# Mutating a minibinder against a putative phage head-tail adaptor

The target is a putative phage head-tail adaptor, possibly a single domain of it. Its binding site spans β-strands, adjoining loops and a short stretch of helix.

Target sequence: MADNRSAGSLYYKVALYKREMVSDGMGNEVGQWVEQFQTRAEFIHLRGGESVLAARLQGKHTQVIRVRNSSNTRLISTDWMLRDVRTGKSFNIRDIEHEVNRQFISLTCESGVATG

Starting binder sequence: PDAAEVRRVLRELAEAAEELRRSGSMRAADAMIRYLQGYSLDVLREALRVVRRMKENARTSDGRFDLQEAEEMVEQAIDLKEQQ

Predicted structure:
């Protein structure tokens, strides 16, 4: 039952969105979040550190979200948005780390502030 | 590539995708990826082509997601074998 390797081993489904410019039908372009794909993700529980604490005191909630390295997830960039499909909670992607063994990509995400 | 091996890979991928849906555990995908590394690159590349074609033709979002998961498992197995 217990998995000591990961506190965030629960399986989640997340949706990745890219901001794309689309026509409003009047000659203008407006930005919209366009779903690119969904994938399964591990939500990693952050263990205490001063940077995590400082972010929470500012009303920011940092979440590391780990996805499998694939032709889809390699397209993720920091101007994309991630949404937990079950809860609808949205995250801004602040940093992207490709793990050395190329099996996973770690996304450092933030929520708790207004997203556009 | 050996057609019987390609069919076996496709069958195992379908079963793994169903297990992932039921269990919700990324460990099932990891186990399948390790298993797939036992096949030749030629077999895995052919399986990947078939999975991608099936994904293009998928008629439901659940079916498309299962095929995307299968695609991801085969892609990673190929990537890991190419690193060796």

The 84-residue minibinder starts with its second and fourth helices against the site, which includes target Tyr11, Arg40, Glu42 and Arg68. All structures are computed, and each mutation's effect is inferred from prediction rather than measured. Every round mutates the reference, the best binder so far.

## Round 1: aspartate 30 to methionine, glutamate 75 to leucine

Binder Asp30 forms a salt bridge with target Arg68, and binder Glu75 hydrogen-bonds to target Ser71. Against the reference, the variant's predicted hold is far looser. No reliable pose emerges, plausibly because hydrophobic side chains cannot replace these polar interactions.

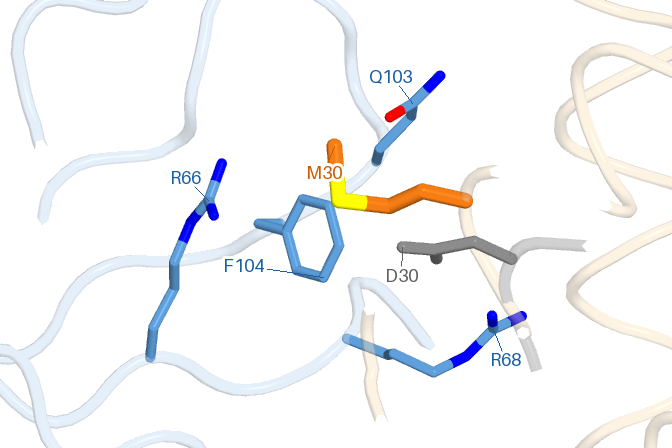
Aspartate 30 to methionine near target Arg68, with the old side chain gray, the new one orange and target residues blue. Only one of the repeated predictions is pictured each time, with dashes for its possible hydrogen bonds; the text goes by what most predictions agree on, which may be fewer bonds.

## Round 2: arginine 21 to lysine, glycine 24 to proline

Binder Arg21 grazes target Arg40, and Gly24, in a binder loop, grazes target Tyr11. The predicted verdict is a greatly improved binder, which becomes the reference. Lys21 remains peripheral, while Pro24 rests on target Arg40 and binder Met26 reaches target Phe104. Proline may stiffen the loop favorably, though its effect is not isolated.

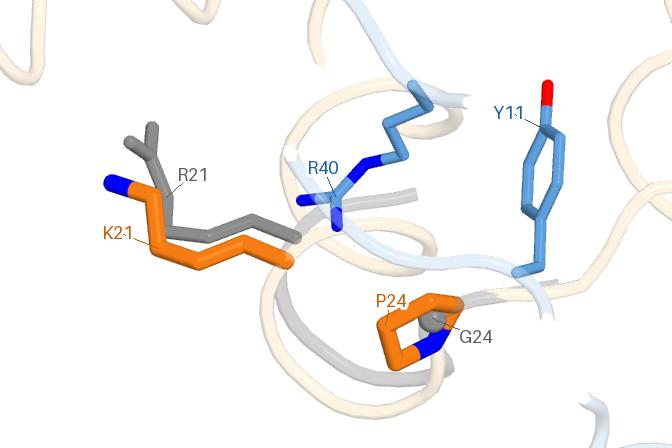
Glycine 24 to proline and arginine 21 to lysine, with target Tyr11 and Arg40.

## Round 3: proline 1 to glutamine, methionine 26 to tryptophan, glutamine 76 to phenylalanine

Binder Pro1 has no stable contact, Met26 lies against target Tyr11, Glu42 and Phe104, and binder Gln76 hydrogen-bonds to target Arg68 and the Gln103 backbone. Computed binding is much weaker. Trp26 adds contacts, but Phe76 only leans on target Gln103. Its ring cannot reproduce the amide's hydrogen bonds, a likely cost.

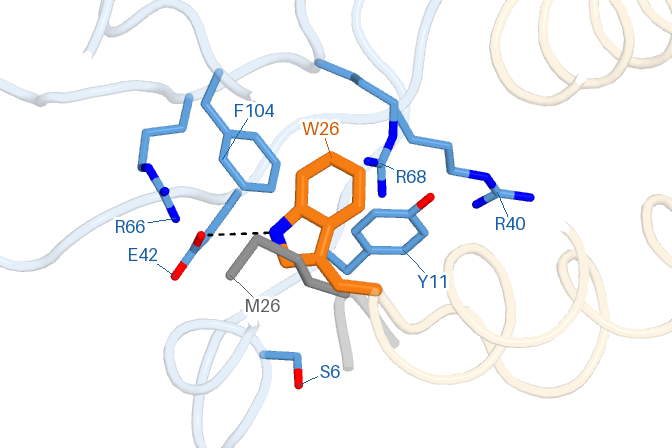
Methionine 26 to tryptophan, with target Tyr11, Glu42, Arg68 and Phe104.

## Round 4: glutamate 15 to arginine, alanine 29 to valine

Binder Glu15 makes no lasting contact, and Ala29 only brushes target Tyr11 and Arg68. The variant's modelled hold is firmer, and both mutations carry forward. Arg15 stays off the interface, while Val29 settles against target Arg68, perhaps filling spare room. Binder Glu71 gains a hydrogen bond to target Asn72, although binder Asp79 loses its salt bridge to target Arg74.

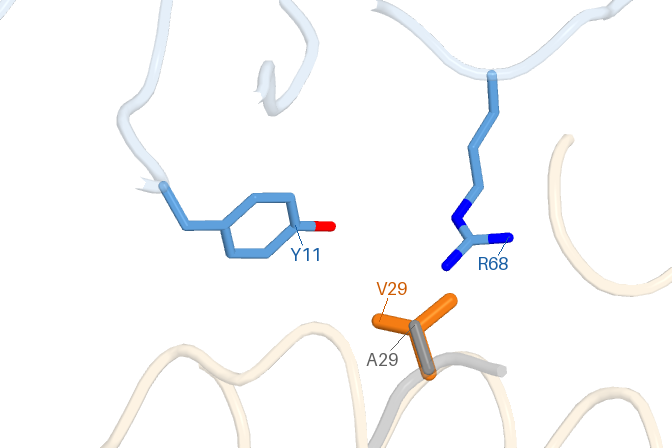
Alanine 29 to valine, with target Tyr11 and Arg68.

## Round 5: methionine 26 to tryptophan, isoleucine 33 to alanine

Binder Met26 contacts target Tyr11, Glu42 and Phe104, and binder Ile33 lies against target Arg68. The prediction is a severely impaired binder. Trp26 hydrogen-bonds to target Glu42 but leaves Tyr11, and Ala33 appears too short to reach Arg68. Binder Gln76 also loses its bonds to the target backbone, suggesting disturbed packing.

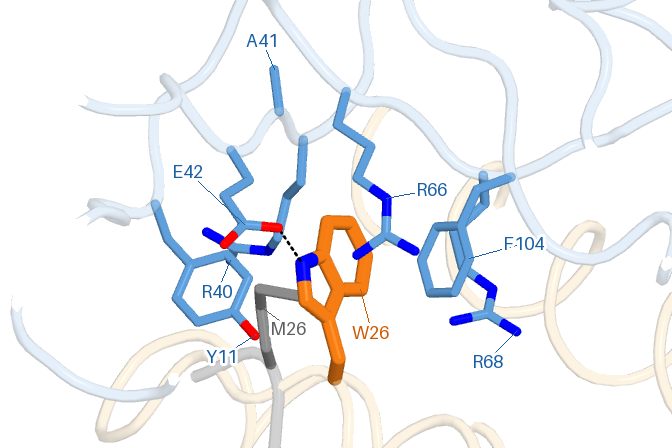
Methionine 26 to tryptophan beside target Tyr11, Glu42 and Arg68.

## Round 6: arginine 52 to glutamine, glutamate 72 to tyrosine

Binder Arg52 skims target Ser71, while binder Glu72 hydrogen-bonds to target Thr39 and touches Ser70. Computed binding is far weaker, with no dependable pose. Tyrosine may be too bulky for this polar niche.

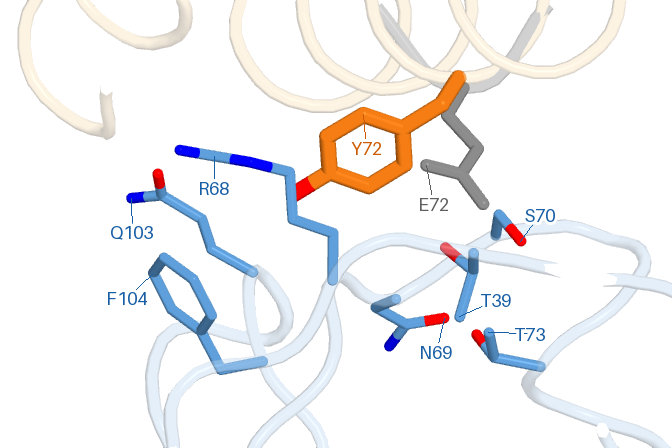
Glutamate 72 to tyrosine, overlaid on the reference pose, with target Thr39, Arg68 and Ser70.

## Round 7: methionine 26 to tryptophan, glutamate 71 to leucine

Binder Met26 sits on target Tyr11, Glu42 and Phe104, and binder Glu71 hydrogen-bonds to target Asn72. The predicted hold is much looser. Trp26 gains target Ala41, Arg68 and a hydrogen bond to Glu42 but leaves Phe104, while Leu71 loses contact. The rigid indole may fit less well than flexible methionine, or the lost Asn72 bond may matter.

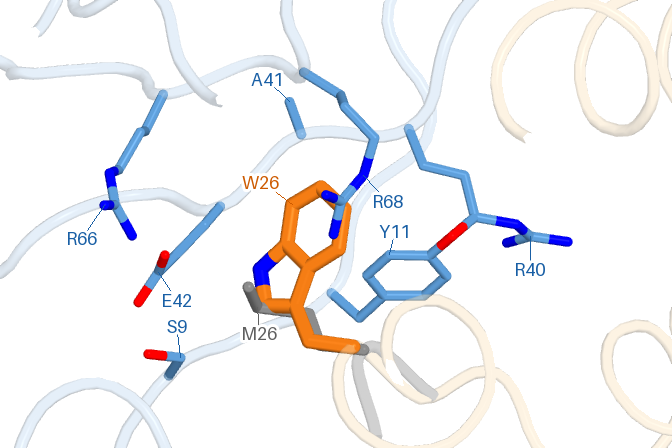
Methionine 26 to tryptophan, with target Tyr11, Ala41, Glu42 and Arg68.

## Round 8: valine 29 to tryptophan, glutamine 76 to proline

Binder Val29 and Gln76 both touch target Arg68, and Gln76 hydrogen-bonds to it and to the backbone of target Asn69 and Gln103. The modelled verdict is a greatly impaired binder, without a trustworthy pose. Proline removes the amide and probably distorts the fourth helix, while tryptophan may crowd the interface.

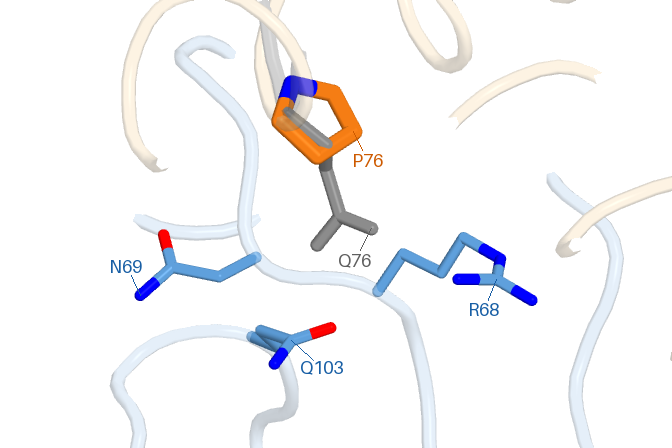
Glutamine 76 to proline, overlaid on the reference pose, with target Arg68, Asn69 and Gln103.

## Round 9: lysine 21 to glutamine, serine 25 to isoleucine, glutamate 69 to tryptophan

Binder Lys21 and Ser25 lightly touch target Arg40 and Tyr11, respectively, and binder Glu69 forms a salt bridge with Arg40. Computed binding is much weaker, and the pose is unresolved. Replacing an acid with a large ring beside that arginine is a plausible cause.

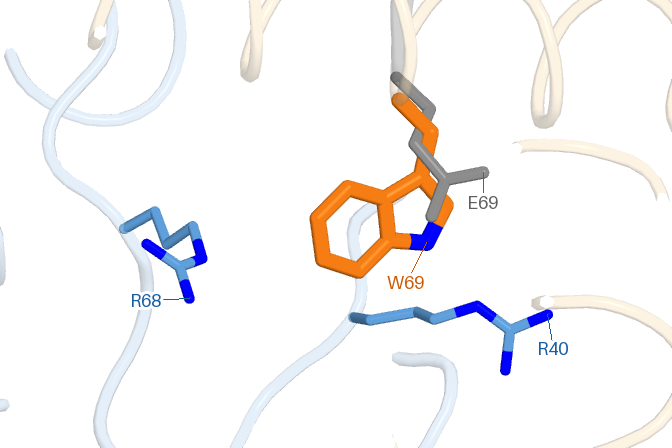
Glutamate 69 to tryptophan, with target Arg40 and Arg68.

## Round 10: proline 24 to valine, methionine 26 to arginine

Binder Pro24 rests on target Arg40, and binder Met26 on target Tyr11, Glu42 and Phe104. The predicted hold is looser than the reference's. Val24 contacts target Tyr11 and Arg40. Arg26 forms a salt bridge with target Glu42 but approaches target Arg66, so repulsion may offset the gain, as may a more flexible loop.

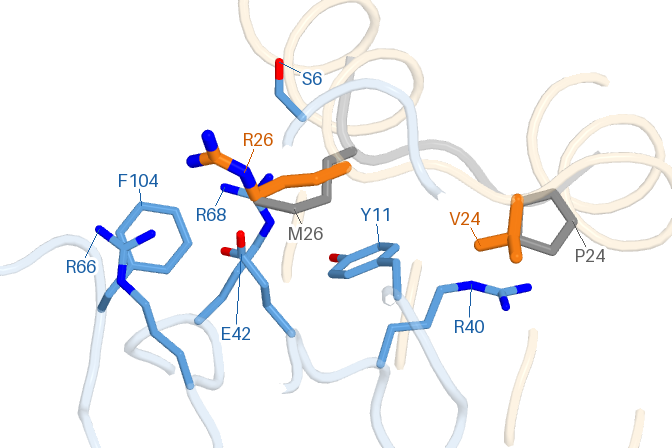
Methionine 26 to arginine and proline 24 to valine, with target Tyr11, Arg40, Glu42 and Arg66.

## Round 11: glutamate 69 to isoleucine, glutamate 72 to glutamine

Binder Glu69 pairs with target Arg40, and binder Glu72 hydrogen-bonds to target Thr39. The prediction is a strongly impaired binder. Gln72 keeps that bond, while Ile69 touches Arg40 without a salt bridge. Removing both negative charges probably leaves this arginine-rich surface poorly compensated.

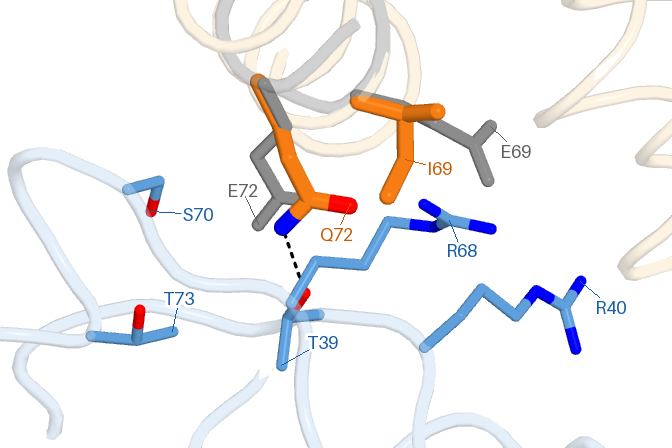
Glutamate 72 to glutamine and glutamate 69 to isoleucine, with target Thr39, Arg40 and Arg68.

## Round 12: phenylalanine 65 to tyrosine, glutamate 71 to tryptophan

Binder Phe65 covers target Lys13, Gln38, Thr39 and Arg40, and binder Glu71 bonds to target Asn72. Computed binding is far weaker. Tyr65 retains only Lys13 and Gln38, and Trp71 merely grazes target Ser71 and Asn72. The added hydroxyl may displace the ring, compounding the lost hydrogen bond.

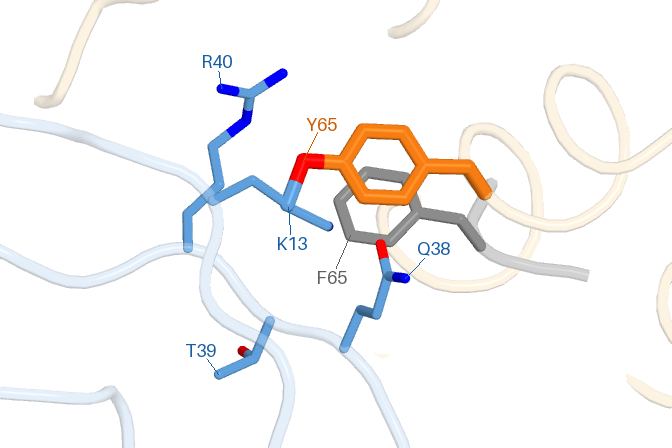
Phenylalanine 65 to tyrosine, with target Lys13, Gln38, Thr39 and Arg40.

## Round 13: isoleucine 33 to alanine, glutamine 76 to asparagine

Binder Ile33 and Gln76 both contact target Arg68, with Gln76 also bonding to the target backbone. The modelled hold is far looser. Ala33 loses contact, and Asn76 only brushes target Arg68 and Gln103. Asparagine keeps the amide but apparently lacks the reach.

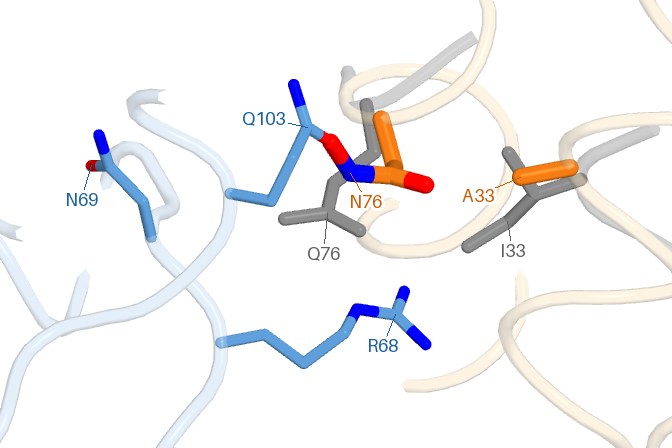
Glutamine 76 to asparagine and isoleucine 33 to alanine, with target Arg68, Asn69 and Gln103.

## Round 14: isoleucine 33 to tyrosine, glutamate 71 to tyrosine

Binder Ile33 lies on target Arg68, and binder Glu71 bonds to target Asn72. The predicted verdict is a severely impaired binder. The pose shifts: Tyr33 meets target Gln103 instead, Tyr71 makes no stable contact, and binder Asp30 loses its salt bridge to Arg68. The larger ring at 33 may force this rearrangement.

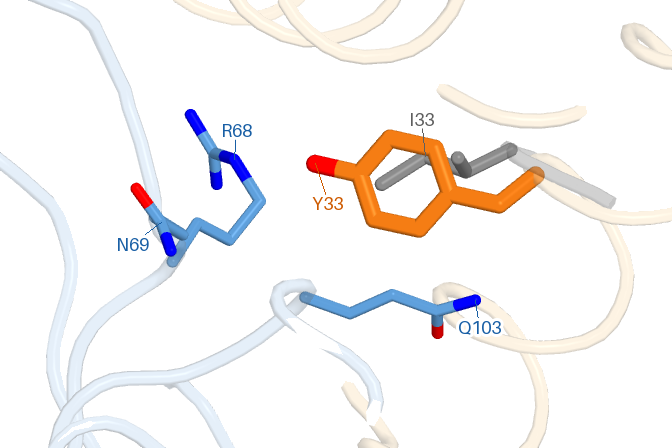
Isoleucine 33 to tyrosine, with the reference overlaid on the new pose, beside target Arg68 and Gln103.

## Round 15: proline 24 to serine, glutamate 71 to phenylalanine

Binder Pro24 contacts target Arg40, and binder Glu71 hydrogen-bonds to target Asn72. Computed binding is much weaker. Ser24 only skims target Tyr11, and Phe71 finds no steady partner. Both lost contacts may contribute, along with reduced loop rigidity.

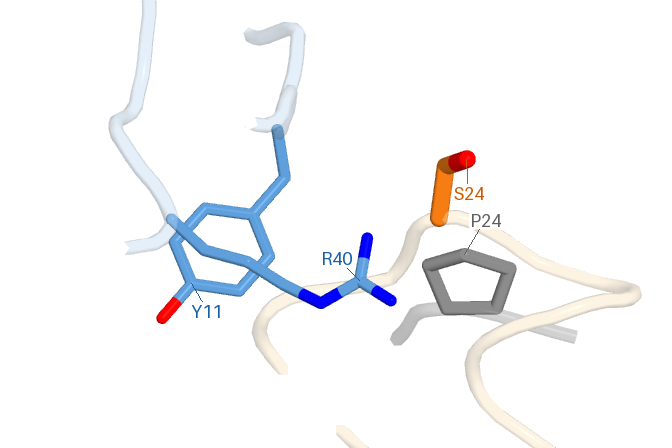
Proline 24 to serine, with target Tyr11 and Arg40.

## Round 16: glutamate 69 to arginine, glutamine 76 to lysine

Binder Glu69 pairs with target Arg40, and binder Gln76 bonds to target Arg68 and nearby backbone. The predicted hold is far looser, and no credible pose forms. Both mutations put positive charge where target arginines lie, making repulsion a likely explanation.

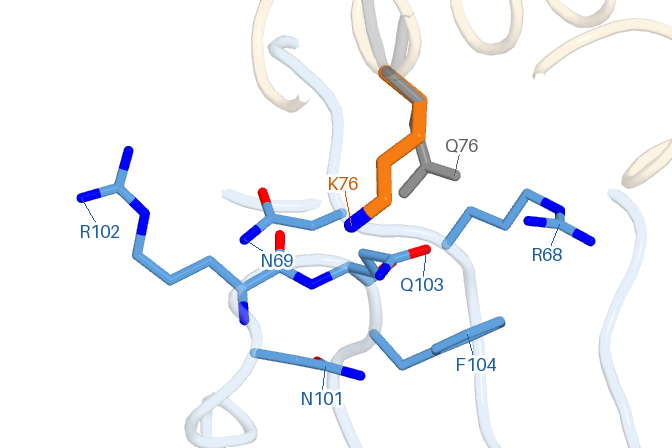
Glutamine 76 to lysine, overlaid on the reference pose, with target Arg68, Asn69 and Gln103.

## Round 17: leucine 20 to aspartate, valine 29 to histidine, glutamate 72 to threonine

Binder Leu20 grazes target Arg40, binder Val29 touches target Arg68, and binder Glu72 contacts target Thr39 and Ser70. The prediction is an improved binder, and all three mutations are kept. Asp20 takes over the salt bridge to Arg40 from binder Glu69, which now hydrogen-bonds to Thr39. His29 hydrogen-bonds to target Tyr11 and lies against Arg40, while Thr72 fits against Arg68 and Ser70. The gain may come from this joint exchange of partners.

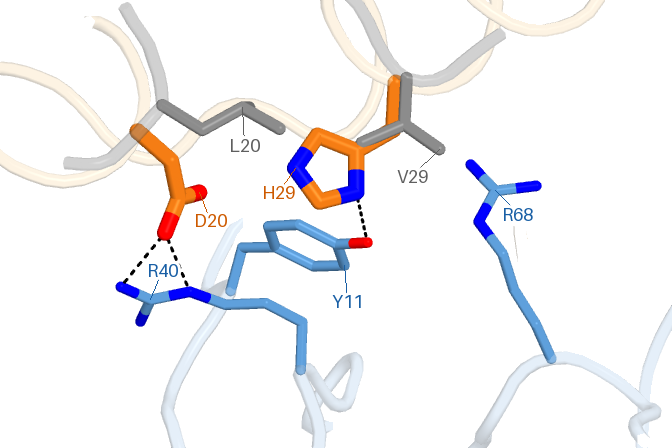
Valine 29 to histidine and leucine 20 to aspartate, with target Tyr11, Arg40 and Arg68.

## The final design

The round 17 variant is the best overall, with a confidently modelled interface and far stronger predicted binding than the start. It carries Arg15, Asp20, Lys21, Pro24, His29 and Thr72.

Final binder sequence: PDAAEVRRVLRELARAAEEDKRSPSMRAHDAMIRYLQGYSLDVLREALRVVRRMKENARTSDGRFDLQEAETMVEQAIDLKEQQ

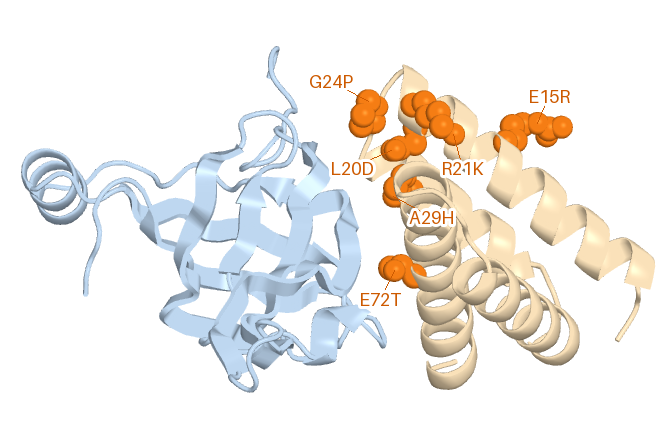
The final complex, with the target pale blue, the binder pale orange and side chains that differ from the start as orange spheres.

## What the target wants from a binder

Because mutations were always combined, individual preferences remain inferences. The predictions favor acidic and closely fitting nonpolar side chains around the target's arginines. Target Arg40 is served by binder Asp20, Pro24, Phe65 and Glu69, and target Arg68 by binder Asp30, Ile33, the compact Thr72 and Gln76, whose long amide also reaches the target backbone.

Near target Tyr11, the predictions favor flexible, neutral methionine at binder position 26 and a hydrogen-bonding histidine at 29. They also favor keeping binder Glu71 and Glu75 as polar partners for target Asn72 and Ser71.

They disfavor positive charge at binder positions 26, 69 and 76, shortened side chains at 33 and 76, and replacement of Pro24 or Phe65. Large aromatics introduced at 26, 29, 33, 69, 71, 72 or 76 appear only in variants predicted to bind much more weakly, even when they add contacts.